User: How can a binder satisfy a site that mixes greasy side chains and exposed backbone with a charged rim? The target is an archaeal phosphopantetheine adenylyltransferase, and the binder is a three-helix minibinder of 66 residues.

Target sequence: MKVAVGGTFSPIHDGHIRLLKTALSKGTHIVIGLTSDKMASDKKGKIENFEKRKNKLKSKLEEIKTNTKWDIVKINSPIGVTLDERFDAIVVTPETIHNAEKINKKRKENGLEELKIIKVDLVLAEDGKPISSTRIRQNEIDKHGNLVKKERRP

Starting binder: NEEEEMEKDEEALHEFVDEAKELRDEGKLTGEEASILRFDRFVEFADKYNLSEVGLIFAAAALGDN

A model of the two together, with the target as the first chain:
Amino acid sequence: MKVAVGGTFSPIHDGHIRLLKTALSKGTHIVIGLTSDKMASDKKGKIENFEKRKNKLKSKLEEIKTNTKWDIVKINSPIGVTLDERFDAIVVTPETIHNAEKINKKRKENGLEELKIIKVDLVLAEDGKPISSTRIRQNEIDKHGNLVKKERRP
Amino acid sequence: NEEEEMEKDEEALHEFVDEAKELRDEGKLTGEEASILRFDRFVEFADKYNLSEVGLIFAAAALGDN
């Protein structure tokens, strides 16, 4: 089963690890679409460049020590990886599941089988809100969802 | 030419993506609403240029805020 995964992964956090582990457990081959710098841009927090994000993602995948095949591809727009790429499943969260449903509507209209939708729930931070890379870049939480104190002491 | 038009449209797409993120950060959109609005624009782009769905599959997975 070939599984599509996507994201910016900057920085990688426990929510991403759950998402990656779920994809690796359900598929025989996962392909991870990693956003280009243009697609990833965030004016409130500096996002690491594509090569740094790719290398950190590779390192994380190697730490998981899976037998599942994985590949990382760059995404910038609907001009995707290859025209002949076929997927059996897509990984989504509550925020993105509606996008996958729209794809399946389009696939059905074109006589294609629907993608299997693998929904992964968000991991919650200490304050009961979801862990997100934006919150980490804004120094609200760390990668495990612990609240970050703003005062510094020598 | 069509290549130049597509490049301009792609730049506009990225600008729209940034605007949707700003509205979300301001509390004017939920994360789900911002994801949907950004993805709908990717769909319009792909339809205009008759592109394959592979990029849309990745965009659907990538346009969350986690």
């Amino acid at each position: 089963m070939k599984v599509a995964v996507g994201g910016t992964f900057s920085p990688i956090h426990d929510g991403h690890i759950r998402l990656l582990k779920t994809a690796l457990s359900k598929g025989t081959h996962i392909v991870i679409g990693l956003t280009s710098d243009k697609m990833a841009s965030d004016k409130k927090g500096k996002i690491e460049n594509f090569e740094k994000r790719k290398n950190k993602l590779k390192s994380k995948l190697e730490e998981i020590k899976t037998n599942t095949k994985w590949d990382i591809v760059k995404i910038n727009s609907p001009i995707g990886v290859t025209l002949d790429e076929r997927f059996d499943a897509i990984v989504v969260t509550p925020e993105t599941i509606h996008n996958a449903e729209k794809i399946n509507k389009k696939r059905k209209e074109n006589g294609l089988e629907e993608l299997k939708i693998i929904k992964v729930d968000l991991v919650l931070a200490e304050d009961g809100k979801p862990i997100s890379s934006t919150r980490i870049r804004q120094n609200e939480i760390d990668k495990h969802g612990n609240l970050v104190k703003k005062e510094r002491r020598p | 030419n069509e290549e130049e038009e597509m490049e301009k449209d792609e730049e506009a797409l990225h600008e729209f993506v940034d605007e949707a993120k700003e509205l979300r950060d301001e509390g004017k959109l939920t994360g789900e609403e911002a994801s949907i609005l950004r993805f709908d624009r990717f769909v319009e782009f792909a339809d205009k240029y008759n592109l394959s769905e592979v990029g849309l599959i990745f965009a659907a997975a990538a346009l969350g805020d986690n």

Model: It has to cover nonpolar surface while giving partners to the polar groups it buries. All structures and binding effects here are computed, not measured.

User: The first mutant changes binder glutamate 32 to tyrosine and phenylalanine 42 to methionine. Glu32 touches target Glu95 and hydrogen-bonds to His98; Phe42 lies against target Met39, Ser77 and Pro78. Is the effect on affinity positive, negative or null?

Model: Null, as predicted, so the start remains the running best. Tyr32 keeps only target Glu95, while Met42 meets target Pro78 and Ile79. Neither original side chain seems essential.

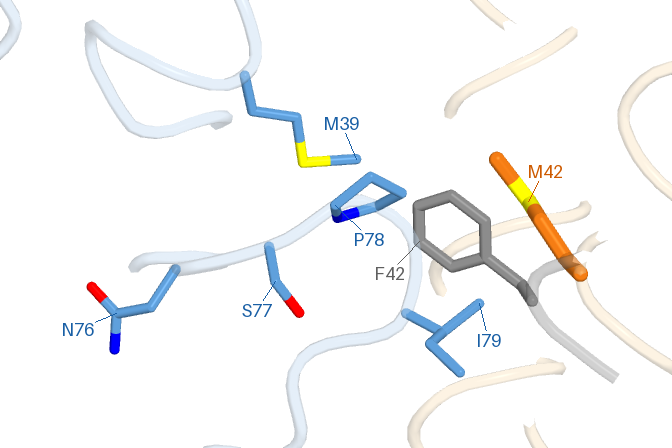
Phenylalanine 42 to methionine, with the old side chain gray, the new one orange, and target Met39, Pro78 and Ile79 blue. Each close-up shows one of several predicted models, with close polar atoms joined by dashes; the discussion ignores those that don't recur across predictions.

User: Imagine changing leucine 13 to valine and isoleucine 36 to glycine. Leu13 grazes target Ser77 and Pro78, and Ile36 rests on target His98. How would affinity compare?

Model: Predicted affinity is roughly unchanged. Val13 has no lasting contact and Gly36 only brushes target Asn99 and Lys102, suggesting that the lost packing matters little.

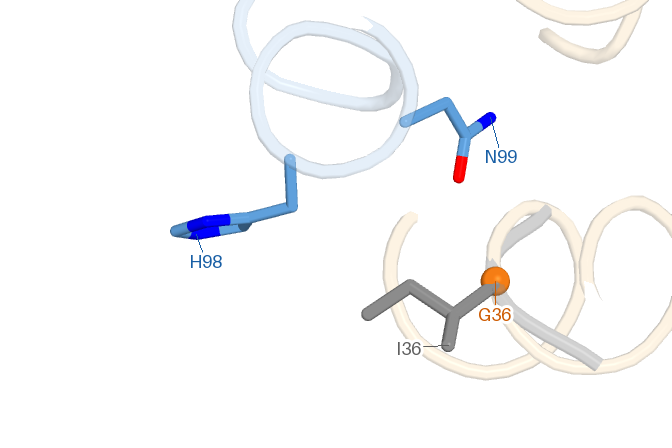
Isoleucine 36 to glycine, beside target His98 and Asn99.

User: What is the expected effect of glutamate 11 to aspartate, leucine 56 to tyrosine and phenylalanine 58 to tyrosine? Glu11 pairs with target Lys38, Leu56 touches target Pro78, and Phe58 sits among target Val31, Gly33, Val73, Ile75, Val81 and Phe87.

Model: They are expected to diminish binding. Asp11 loses the salt bridge, Tyr56 turns to target Ile103 and Lys106, and Tyr58 stays in the pocket, hydrogen-bonding to target Glu85. Burying a hydroxyl or leaving the proline may be costly, but the effects cannot be separated.

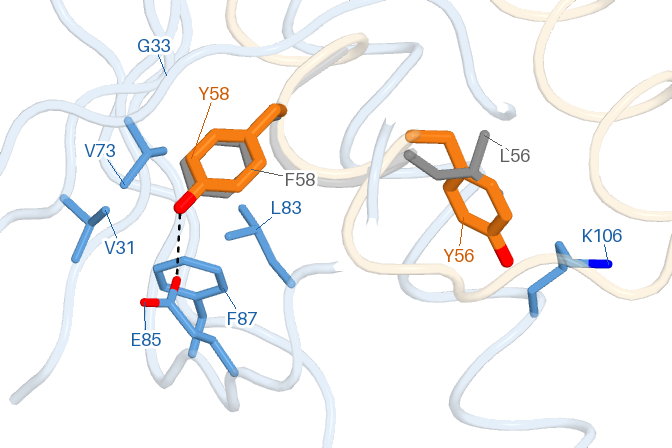
Phenylalanine 58 to tyrosine and leucine 56 to tyrosine, with target Val31, Glu85, Phe87 and Lys106.

User: What do serine 52 to alanine and glycine 64 to glutamate do to affinity? Both are loop residues, Ser52 skimming target Pro78 and Gly64 skimming target Glu95 and Thr96.

Model: They leave predicted affinity alone. Ala52 makes no stable contact. Glu64 leans on target Thr96 but approaches the like charge of Glu95, so packing and repulsion may cancel.

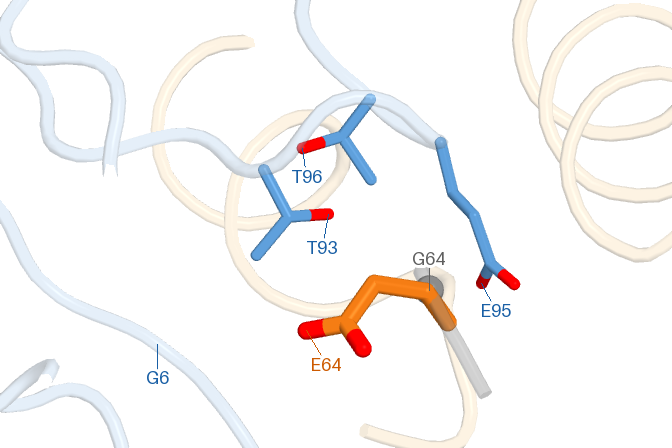
Glycine 64 to glutamate, near target Glu95 and Thr96.

User: Binder Ala46, in the second helix, sits against target Pro78. Following alanine 46 to leucine, how does the mutant compare with the running best?

Model: It is predicted to bind far worse. Leu46 holds no steady contact, and binder Met6 and Glu10 lose contacts with target Asn76, Ser77 and Ile79. Leucine is probably too bulky to let that target loop sit close.

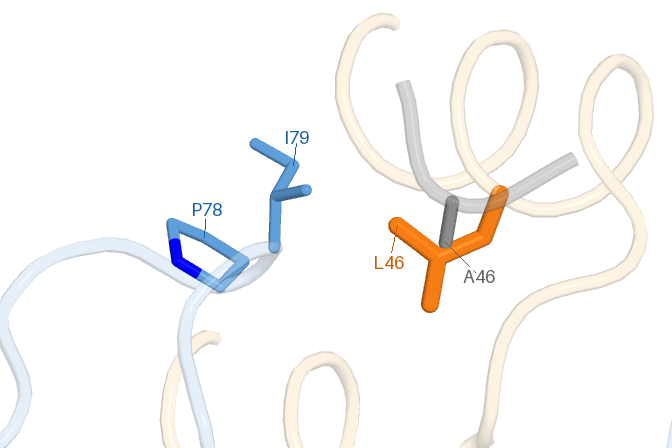
Alanine 46 to leucine, beside target Pro78 and Ile79.

User: Binder Ala60, in the third helix, touches target Asn99. What happens to binding with alanine 60 to leucine?

Model: Predicted binding falls sharply. Leu60 reaches target Ile90, Thr96, Asn99 and Ala100, but the binder's first helix loses contacts with target Asn76 and Ser77. The spot seems to suit a small nonpolar group, so the added contacts may reflect crowding.

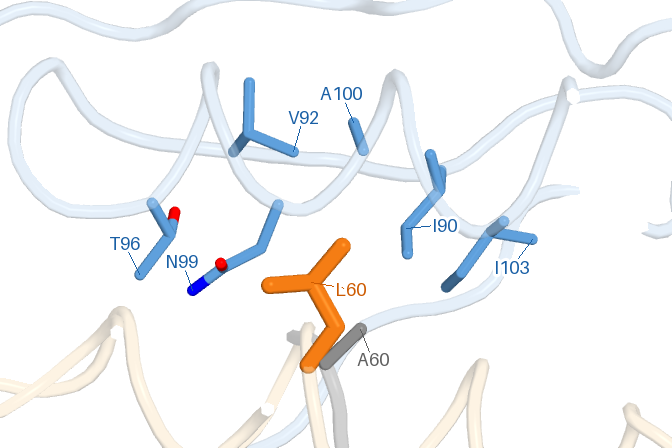
Alanine 60 to leucine, among target Ile90, Thr96, Asn99 and Ala100.

User: Is the effect of glycine 64 to serine, at the edge of target Glu95 and Thr96, positive, negative or null?

Model: The computed effect is null. Serine grazes the same residues, so this loop position apparently has no special need for glycine.

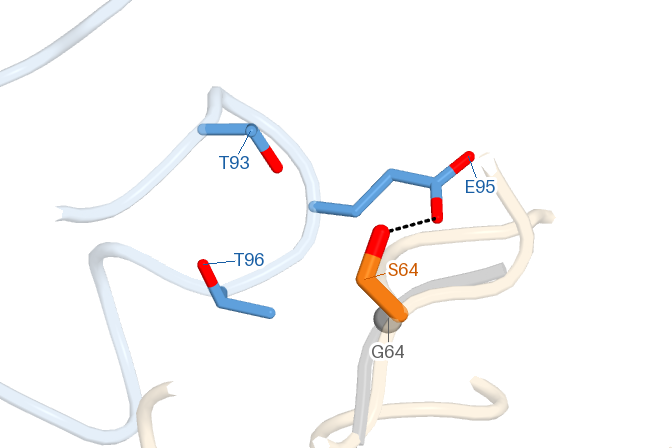
Glycine 64 to serine, near target Thr93, Glu95 and Thr96.

User: Imagine glutamate 53 to aspartate, leucine 56 to arginine and alanine 62 to valine. Glu53 pairs with target Arg107, while the others touch target Pro78 and Gly6, respectively. How would affinity compare?

Model: Predicted affinity is lower. Asp53 keeps the salt bridge, Arg56 leaves the proline and nears positively charged target Lys106, and Val62 presses on target Gly6, Gly7, Thr35 and Met39. Repulsion or crowding could be responsible.

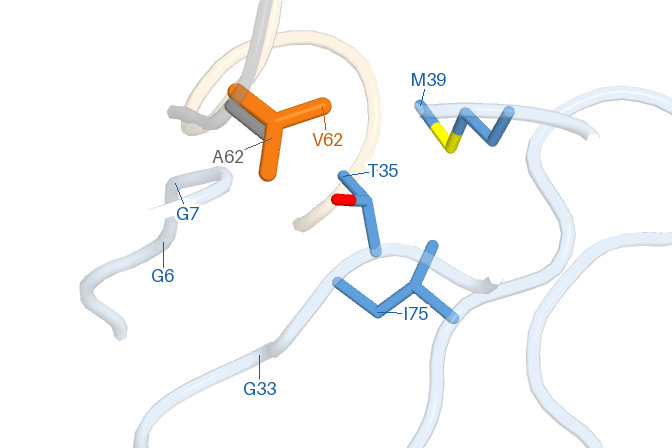
Alanine 62 to valine, among target Gly6, Gly7, Thr35 and Met39.

User: Binder Glu11 forms a salt bridge with target Lys38. What is expected from glutamate 11 to alanine?

Model: No effect on binding is expected, although the bridge disappears. Water may solvate these charges about as well as they stabilize each other.

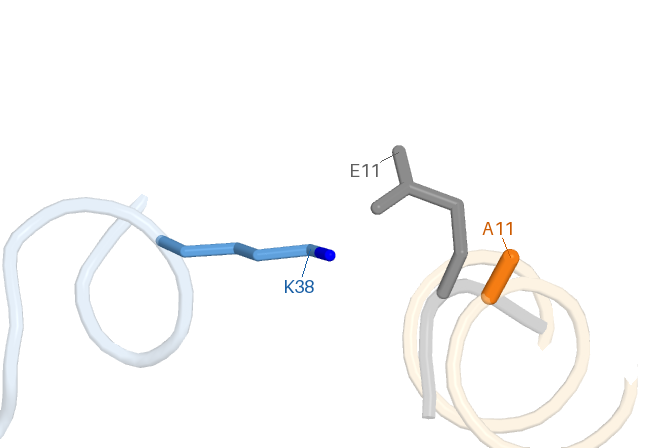
Glutamate 11 to alanine, beside target Lys38.

User: What does glutamate 32 to leucine do to affinity, given that the glutamate touches target Glu95 and hydrogen-bonds to His98?

Model: It leaves modelled affinity about the same. Leucine lies against both residues without the hydrogen bond, which again looks dispensable.

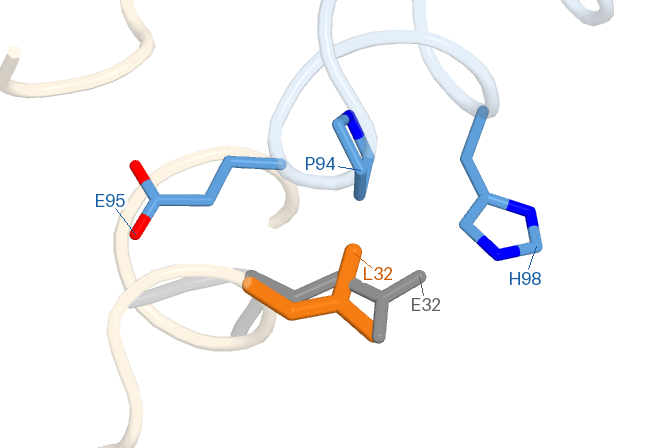
Glutamate 32 to leucine, with target Pro94, Glu95 and His98.

User: Binder Ser35 hydrogen-bonds to target Glu95 and Asn99, and binder Ala60 touches that asparagine. Binder Asn66 meets target Leu122 and bonds through its backbone to target His16. Following serine 35 to tyrosine, alanine 60 to isoleucine and asparagine 66 to lysine, how does binding compare?

Model: It is predicted to be far worse. The binder cannot be placed reliably, so its contacts are unknown. Bulk at position 60 is a plausible cause, given the leucine mutant, though the other substitutions may contribute.

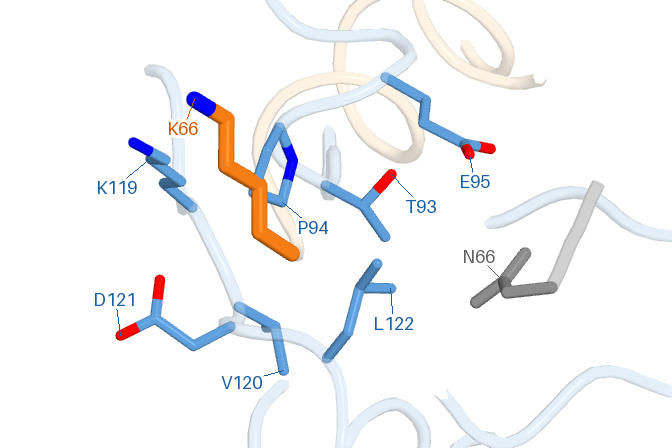
Asparagine 66 to lysine, with the mutant laid onto the earlier design's pose near target Glu95, Asp121 and Leu122.

User: Binder Phe45 covers target Pro78 and Ile79. What happens with phenylalanine 45 to leucine?

Model: Predicted binding stays put. Leu45 retains only target Ile79, so a smaller hydrophobic group seems adequate. The start is still the running best.

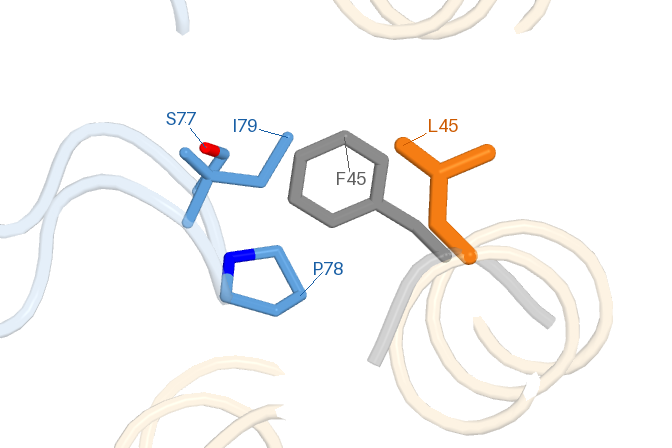
Phenylalanine 45 to leucine, beside target Ser77, Pro78 and Ile79.

User: Binder Ala59, in the third helix, scarcely reaches target Met39. Is the effect of alanine 59 to leucine positive, negative or null?

Model: Positive in the prediction, making this the running best. Leu59 nestles against target Met39, Ser77 and Pro78, although binder Leu63 lets go of that methionine. Leucine probably fills space that alanine leaves empty.

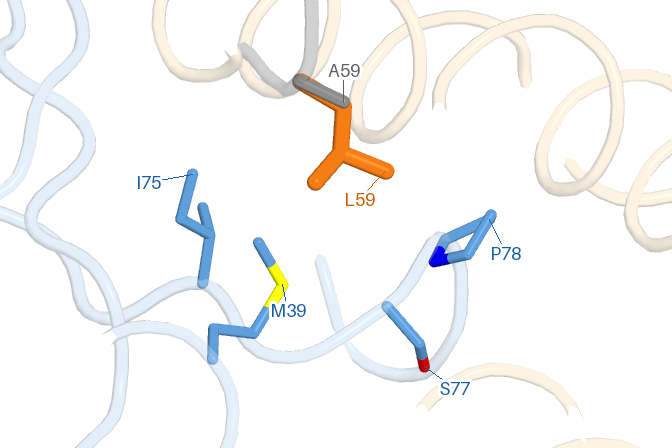
Alanine 59 to leucine, among target Met39, Ile75, Ser77 and Pro78.

User: Imagine adding arginine 38 to methionine, aspartate 47 to glutamate and alanine 61 to serine. Arg38 has no stable target contact, Asp47 pairs with target Lys106, and Ala61 touches target Val5 and Ile90. How would affinity compare?

Model: Predicted affinity is higher, and all three carry forward. Met38 stays off the interface and Glu47 keeps the salt bridge. Ser61 preserves the packing and adds hydrogen bonds to the backbone of target Gly6 and Val91. Satisfying those strand groups may explain the gain, though no mutant isolates it.

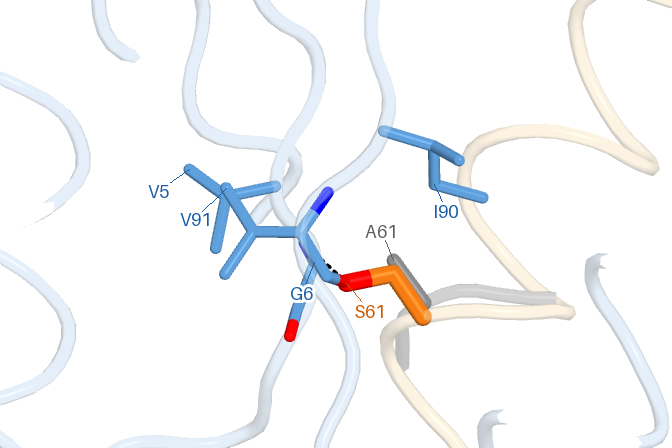
Alanine 61 to serine, with target Val5, Gly6, Ile90 and Val91.

User: What is expected from lysine 21 to isoleucine, aspartate 40 to tryptophan and glutamate 47 to glutamine? Lys21 hydrogen-bonds to target Met39's backbone, and the acids pair with target Lys102 and Lys106.

Model: No real change in binding is expected, so the running best stands. Ile21 grazes target Ser41, Trp40 lies along target Lys102, and Gln47 hardly reaches target Lys106. New packing may offset the lost polar contacts, or those may be worth little.

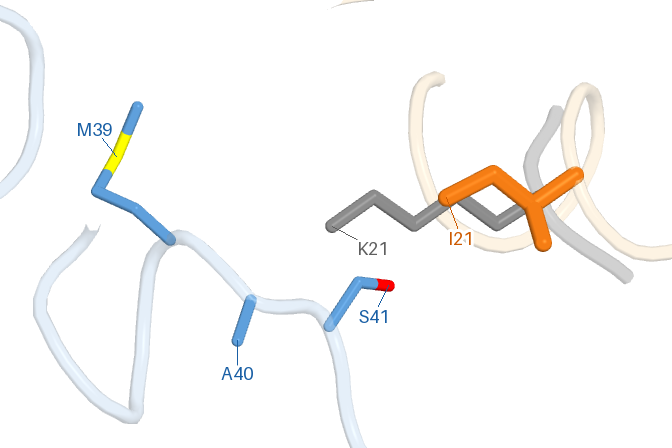
Lysine 21 to isoleucine, near target Met39, Ala40 and Ser41.

User: Binder Met6, in the first helix, rests on target Ile79. What does methionine 6 to tyrosine do to affinity?

Model: It leaves predicted affinity alone and is not kept. Tyr6 meets target Pro78 instead, apparently an even trade.

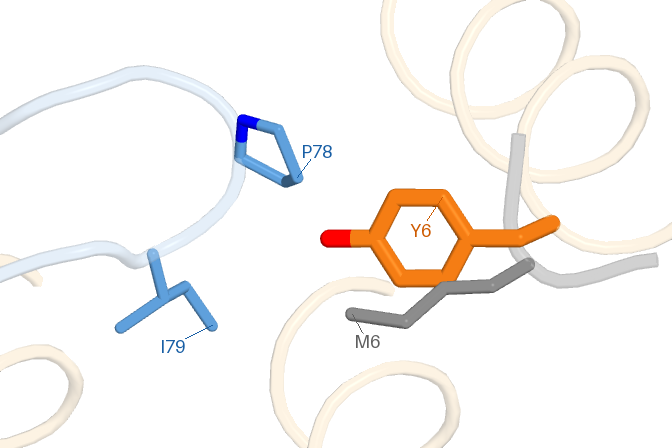
Methionine 6 to tyrosine, beside target Pro78 and Ile79.

User: Binder Phe42 now touches target Met39, and binder Asn66's backbone hydrogen-bonds to target His16 and Ser133. Following phenylalanine 42 to alanine and asparagine 66 to valine, how does the mutant compare?

Model: It is predicted to bind better and becomes the running best. Ala42 only brushes target Pro78. Val66 keeps both bonds, rests against target His16 and adds a backbone-to-backbone bond with Ser133. The binder's first helix also regains contacts with target Asn76 and Ser77. A better anchored tail or more room around binder Leu59 could each contribute.

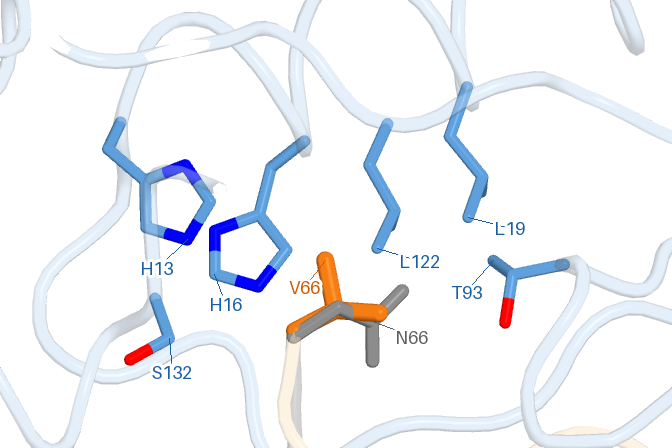
Asparagine 66 to valine, among target His13, His16, Leu122 and Ser132.

User: What happens with glutamate 26 to lysine and alanine 60 to serine? Glu26 grazes target Lys44, while Ala60 touches target Asn99 and bonds to it through its own backbone.

Model: Predicted binding drops steeply. Lys26 has no lasting contact, and Ser60 still touches target Asn99 but loses the hydrogen bond. Even a hydroxyl may be unwelcome in a spot suited to a methyl group, although the charge reversal could also matter.

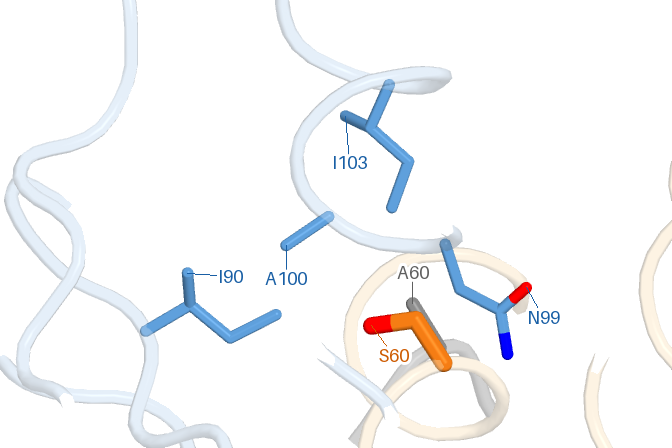
Alanine 60 to serine, with target Ile90, Asn99, Ala100 and Ile103.

User: What is expected from alanine 42 to phenylalanine, valine 54 to asparagine and valine 66 to phenylalanine? Ala42 skims target Pro78, Val54 touches target Glu85, and Val66 holds target His16 and Ser133.

Model: They are expected to diminish binding. Phe42 meets target Met39 and Ile79, and Asn54 bonds to the backbone of target Leu83 and Glu85. Phe66 exchanges valine's contacts for a bond from its backbone to target Thr134. A displaced tail may be the cost, but renewed bulk at 42 or polarity at 54 could share the blame.

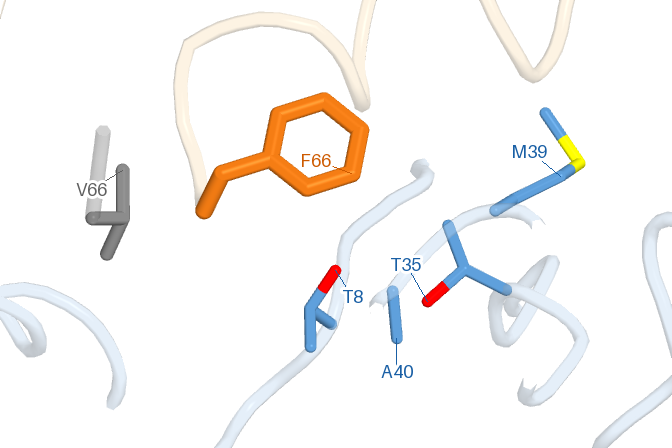
Valine 66 to phenylalanine, with the old binder laid onto the new pose near target Thr8, Thr35, Met39 and Ala40.

User: Which design is best overall?

Model: It combines arginine 38 to methionine, phenylalanine 42 to alanine, aspartate 47 to glutamate, alanine 59 to leucine, alanine 61 to serine and asparagine 66 to valine. It is predicted to bind far better than the start, with a confidently modelled interface.

Final binder: NEEEEMEKDEEALHEFVDEAKELRDEGKLTGEEASILMFDRAVEFAEKYNLSEVGLIFLASALGDV

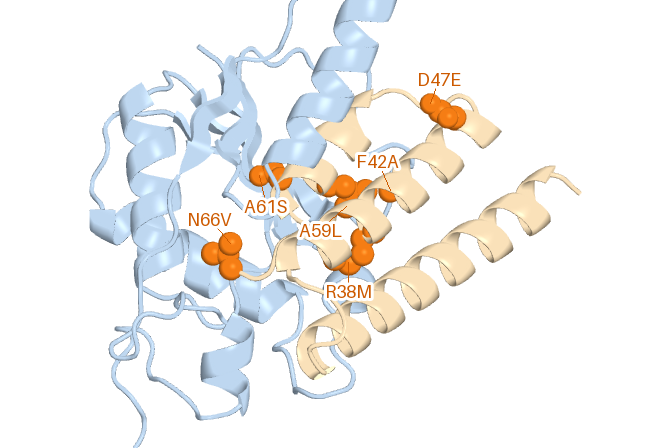
The final complex, with the target pale blue, the binder pale orange and side chains that differ from the start as orange spheres.

User: What does this target want from a binder?

Model: The predictions favor a closely fitted third helix. Binder Phe58 occupies the hydrophobic pocket around target Val31, Val73 and Phe87, while binder Leu56 and Ile57 cover target Pro78 and Ile103. Leucine at 59, against target Met39 and Pro78, is the only gain shown by a lone substitution. With less certainty, since they come in combinations, the predictions favor a small hydrogen-bonding side chain at 61, a small one at 42 and a compact hydrophobic one at 66.

They favor keeping alanine at binder positions 46 and 60, where leucine is very costly; isoleucine and serine at 60 also appear only in much poorer mutants. More tentatively, they disfavor tyrosine or arginine at 56 and large residues at 66. Binder positions 11, 32 and 64 tolerate change, and several salt bridges look expendable, so fit in the core appears to matter more than charge pairing at the rim.